# Substitutions in a minibinder against holo-[acyl-carrier-protein] synthase

The target is holo-[acyl-carrier-protein] synthase from a candidate division TA06 bacterium. The site is mostly helical, with some loop and strand, and mixes hydrophobic and charged side chains.

Target sequence: MGITPKAGEEEIQVGIDLVEVGRVQRLIEKWGERFKRRVFTDGEIAFSETLKNKYQSYASRFCAKEALLKAIGTGLSHGVRWKDMEVVDDGRRKPSFSLEGRVAELVGERRVTLSLSHTSEYATAIVILS

Starting minibinder, 73 residues: MLSFAEDIAARLLKAKTPLEALDALLAARDEHPERLVESAFNSLYQVFVDYNDGKITRDELRERVREIVRAQQ

All structures and outcomes here are computed rather than measured, so real binding may differ. Each trial alters the running best, initially the starting design, and its substitutions carry forward only where stated.

## Trial 1: L19S

Is the L19S variant predicted to bind more or less avidly than the running best? Less avidly. The binder's L19, in helix 2, rests against target R23, V24, L27, F35 and F62. Serine keeps only target R23, which binder T17 now also touches. A small polar side chain probably leaves this largely hydrophobic patch uncovered.

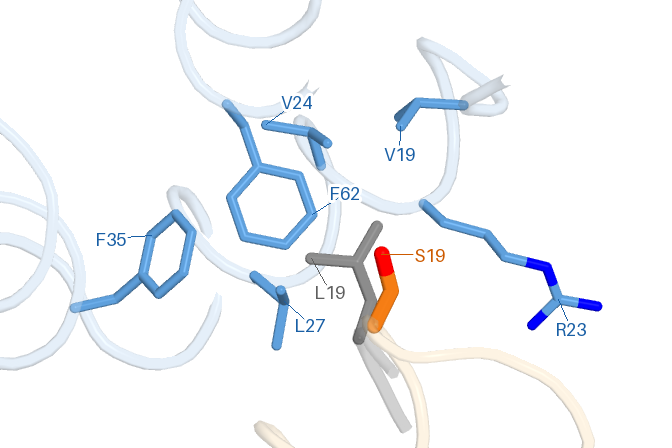
L19S, with the old side chain gray, the new one orange, and target V19, R23, V24, L27, F35 and F62 blue. Here and below, any dashes link polar atoms that lie close in one sampled model; the text follows the consensus of the predictions, so the two can differ.

## Trial 2: A27N + Q46T

Does A27N + Q46T weaken predicted binding? No, it looks unaffected. Binder N27 keeps alanine's contact with target W31 and adds a hydrogen bond to target K30. In helix 3, threonine does what glutamine does, touching target G75 and hydrogen bonding to the target's L76 backbone. These preserved contacts may explain the tie.

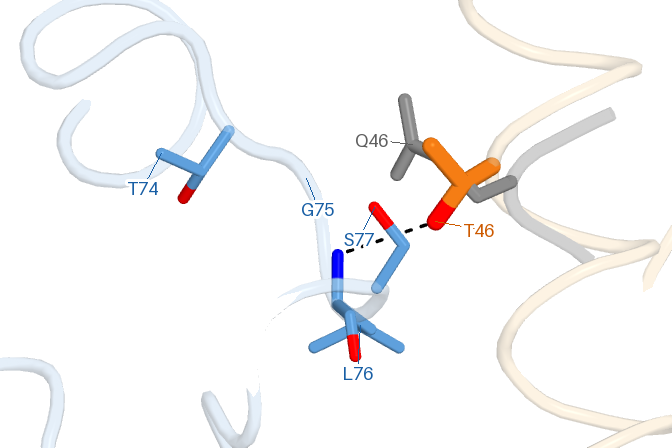
Q46T beside target T74, G75, L76 and S77.

## Trial 3: V65A

Does V65A improve modelled binding, or is it a liability? Neither; it's about neutral. Position 65 lies in the binder's helix 4, where neither valine nor alanine makes lasting contact with the target.

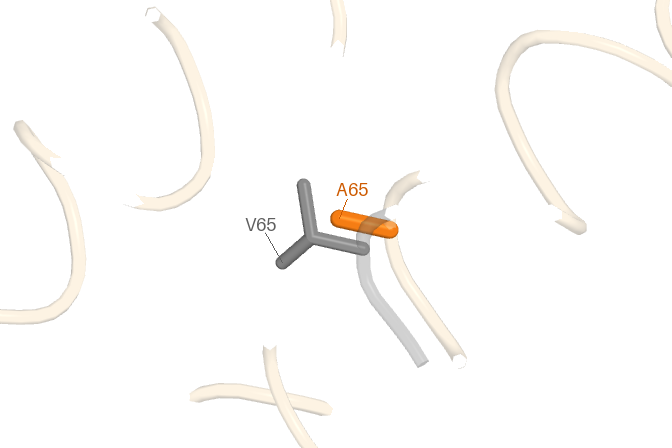
V65A, with no target residue near enough to draw.

## Trial 4: L26V

Is L26V expected to hurt or help binding? It hurts. The binder's L26, in helix 2, lies against target W31 and F35, whereas the shorter valine reaches only W31. Binder L22 picks up target F35 as nearby contacts shift, but this apparently cannot make up for leucine's fit.

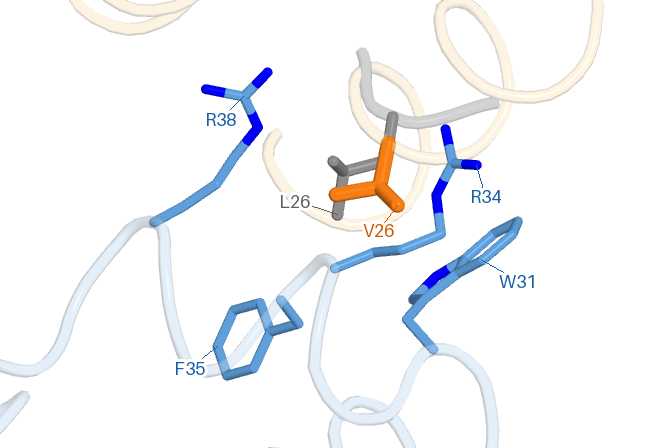
L26V with target W31, R34, F35 and R38.

## Trial 5: R29E

Does the R29E variant bind more or less avidly in the prediction? More avidly. The binder's R29, in helix 2, holds a positive charge near target R38. Glutamate instead forms salt bridges with target R34 and R38, so repulsion likely becomes attraction.

The backbone of binder L26 also gains a hydrogen bond to target R34, and binder E38 moves its salt bridge from target R38 to R81. R29E carries forward into the running best.

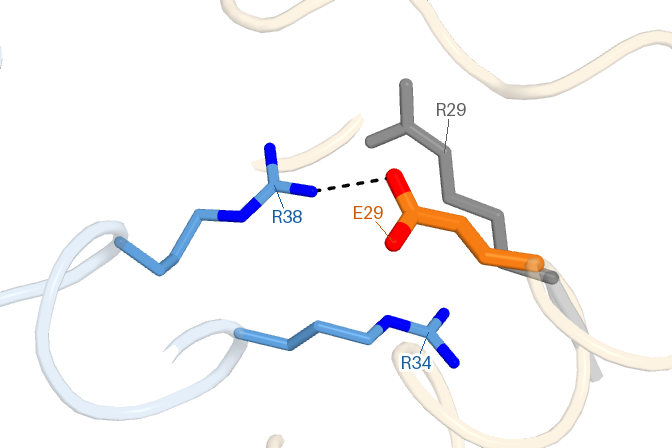
R29E beside target R34 and R38.

## Trial 6: L19F + F41V

Does L19F + F41V weaken computed binding? Yes, it does. In the running best, L19 touches target V19, R23, V24 and F62, and phenylalanine adds L27 to that set. In helix 3, binder F41 leans on target R38, which valine only grazes. The salt bridges from binder E20 to target R23 and from binder E38 to target R81 disappear. Extra bulk at 19, lost packing at 41 or both could be responsible.

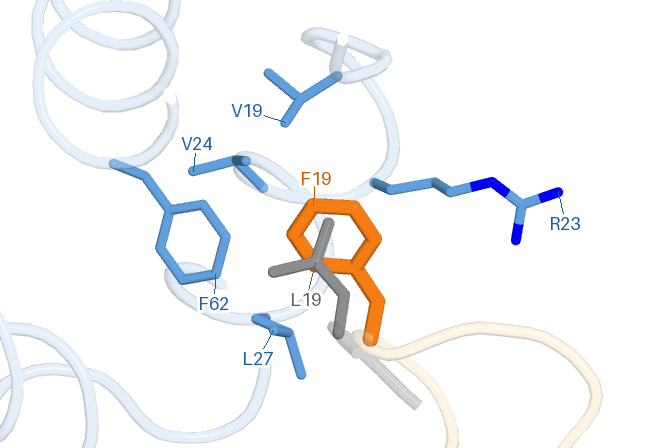
L19F among target V19, R23, V24, L27 and F62.

## Trial 7: R35E + F41D

Is R35E + F41D predicted to improve binding, or to be a liability? It's a liability. The binder's loop position 35 has no stable target contact before or after. Binder D41 still lies against target R38 and adds a salt bridge to it, so the contacts alone do not explain the loss. Perhaps a broad aromatic ring suits this arginine better than a small side chain does.

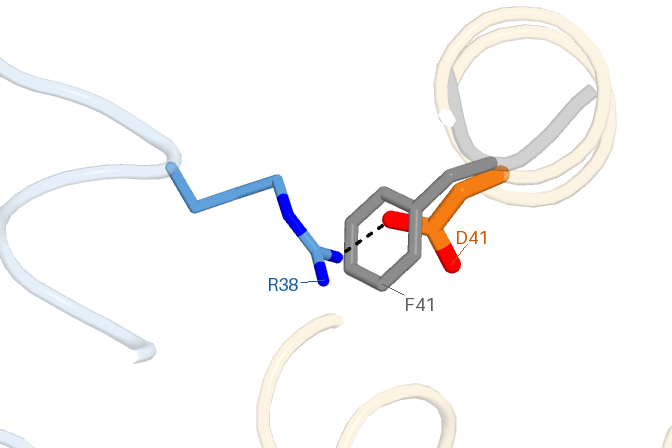
F41D next to target R38.

## Trial 8: L26A + A27I

Does L26A + A27I hurt or help modelled binding? It hurts. Alanine at binder position 26 keeps target W31 but loses target F35 and the backbone hydrogen bond to target R34. Isoleucine at 27 touches only target W31, as alanine does. The resemblance to L26V points toward position 26, although neither substitution is tested alone.

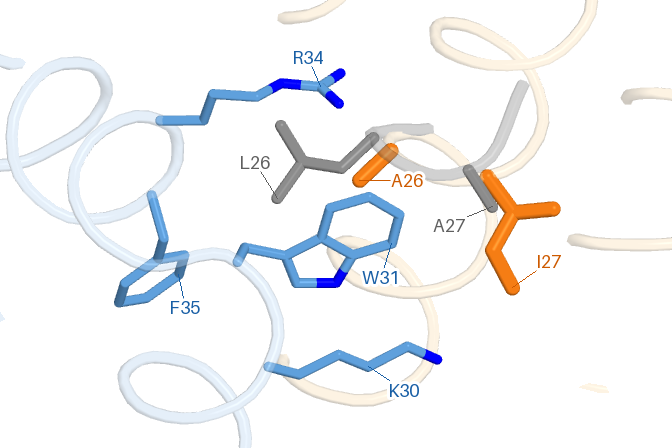
L26A + A27I with target K30, W31, R34 and F35.

## Trial 9: L26Y + A27G

Should we expect the L26Y + A27G variant to bind more or less avidly than the running best? Less avidly. Binder Y26 touches target W31, R34, F35 and R38, and hydrogen bonds to R38 and the R34 backbone. However, binder E29 loses its salt bridge to target R38, and binder G27 hardly reaches target W31. Tyrosine may compete for the arginine, and glycine may loosen the helix.

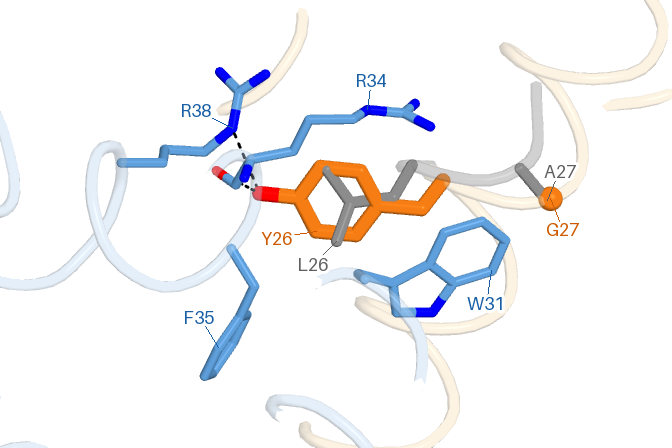
L26Y + A27G with target W31, R34, F35 and R38.

## Trial 10: R35M

Is R35M predicted to weaken binding? No, binding looks unaffected. Neither arginine nor methionine consistently reaches the target from this binder loop, which is probably why removing the charge matters little.

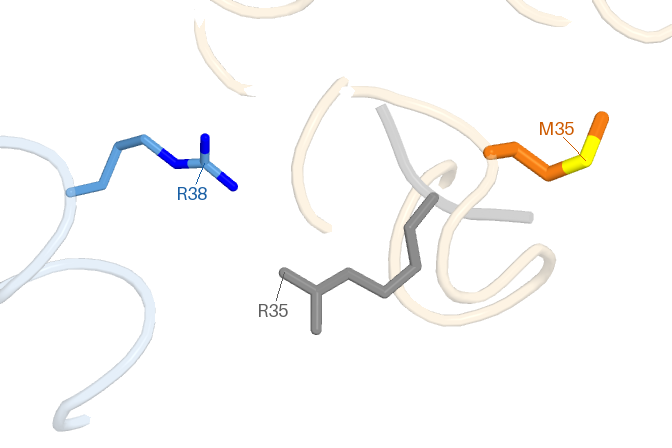
R35M shown with target R38.

## Trial 11: L22K + E38L

Does L22K + E38L improve computed binding, or is it a liability? It's a major liability. Beforehand, binder L22 in helix 2 sits against target F62, and binder E38 in helix 3 forms a salt bridge with target R81. The variant cannot be placed reliably on the target, so its contacts are unknown. Putting a charge at a hydrophobic surface and removing an ion pair are both plausible causes.

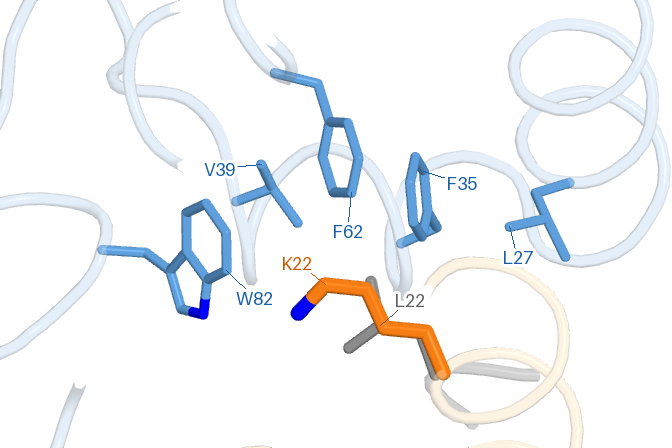
L22K with target L27, F35, V39, F62 and W82.

## Trial 12: Q46N

Does Q46N hurt or help predicted binding? Neither. The binder's shorter asparagine gives up packing against target L76 but still touches target G75 and hydrogen bonds to the L76 backbone, which may be enough here. The backbone hydrogen bond from binder L26 to target R34 also goes, at no evident cost.

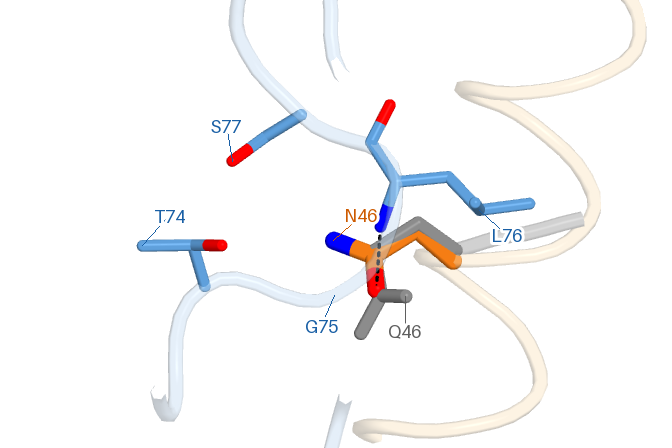
Q46N beside target T74, G75, L76 and S77.

## Trial 13: D30Q + N52R

Is the D30Q + N52R variant modelled to bind more or less avidly than the running best? More avidly. In helix 2, binder Q30 keeps aspartate's contact with target W31 and replaces its salt bridge to target R34 with a hydrogen bond. Position 52, in helix 3, has no regular target partner as either residue.

Binder L22 gains contact with target F35, and binder L26 with target R34. Against that, binder E20 loses its salt bridge to target R23, and binder R35 comes near the like-charged target R34. Closer packing may explain the gain, but neither substitution can take sole credit. Both carry forward into the running best.

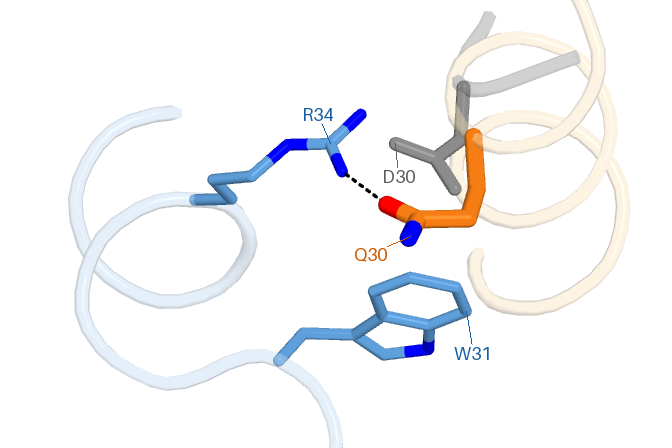
D30Q beside target W31 and R34.

## Trial 14: P18G

Does P18G weaken modelled binding? No, it looks much the same. The binder's P18, in helix 2, only brushes target F62 and E66, so there seems little to lose when glycine makes no lasting contact. Binder E20 regains its salt bridge to target R23 without clear benefit.

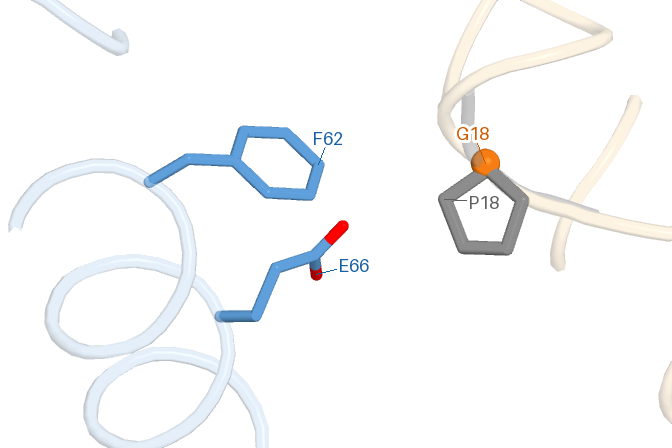
P18G with target F62 and E66.

## Trial 15: E38K + Q46S

Is E38K + Q46S expected to improve binding, or to be a liability? It's a severe liability. Binder E38 lies along target R81 and forms a salt bridge with it, whereas lysine merely grazes target R38. Binder Q46 touches target G75, L76 and S77, but serine keeps only L76 and loses the hydrogen bond to its backbone.

Binder L22 also loses target F35, and binder Q30 its hydrogen bond to target R34. Reversing a charge among arginines and loosening the hold on the loop may both contribute.

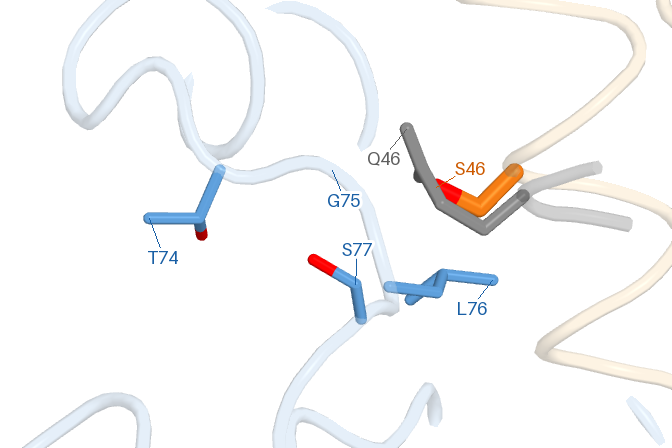
Q46S beside target T74, G75, L76 and S77.

## Trial 16: L22S + E38D

Does L22S + E38D hurt or help computed binding? It hurts badly. In the running best, L22 meets target F35 and F62, and E38 pairs with target R81. The variant's placement is too uncertain to assign contacts. Serine presumably gives up hydrophobic packing, while aspartate keeps the charge but may lack the reach.

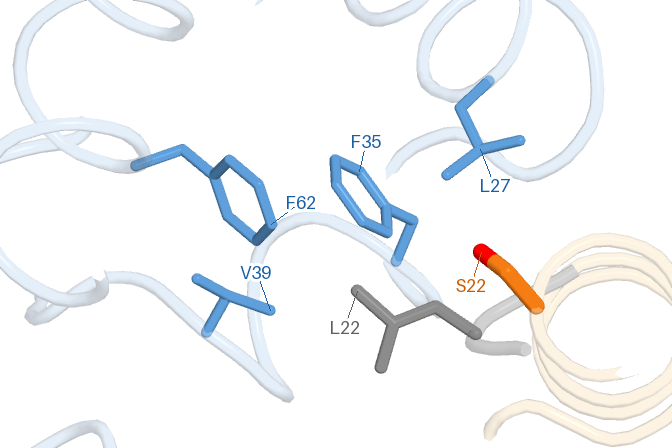
L22S laid onto the earlier design's pose, with target L27, F35, V39 and F62.

## The final design

The overall best comes from trial 13 and carries R29E + D30Q + N52R. It is predicted to bind far better than the starting design, with a confidently modelled interface.

Final sequence: MLSFAEDIAARLLKAKTPLEALDALLAAEQEHPERLVESAFNSLYQVFVDYRDGKITRDELRERVREIVRAQQ

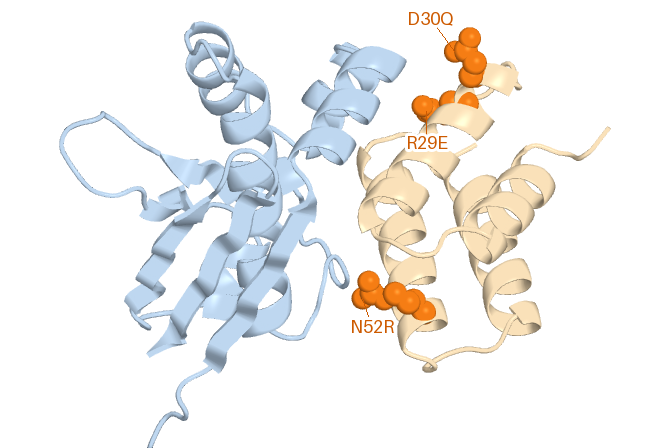
The final complex, with the target pale blue, the binder pale orange and the side chains that differ from the start as orange spheres.

## What this target wants from a binder

On binder helix 2, the predictions favor leucines at 19, 22 and 26, covering the hydrophobic surface around target W31, F35 and F62. Shrinking 19 or 26 is enough to lower predicted binding, while the evidence at 22 comes from paired substitutions. Glutamate at 29, facing target R34 and R38, is the one isolated gain. Glutamine at 30 is favored together with arginine at 52.

On helix 3, paired trials favor keeping glutamate at 38 for target R81 and phenylalanine at 41 for target R38. Position 46 accepts glutamine, asparagine or threonine, each hydrogen bonding to the target's L76 backbone. Binder D23, N42 and Y45 also sit in the interface but go untested.

The predictions argue against small or charged replacements for the leucines and against a positive charge at 29 or, less certainly, 38. Extra contacts are no guarantee either, since the variants with aromatic rings at 19 or 26 both fare worse, though each carries a second substitution.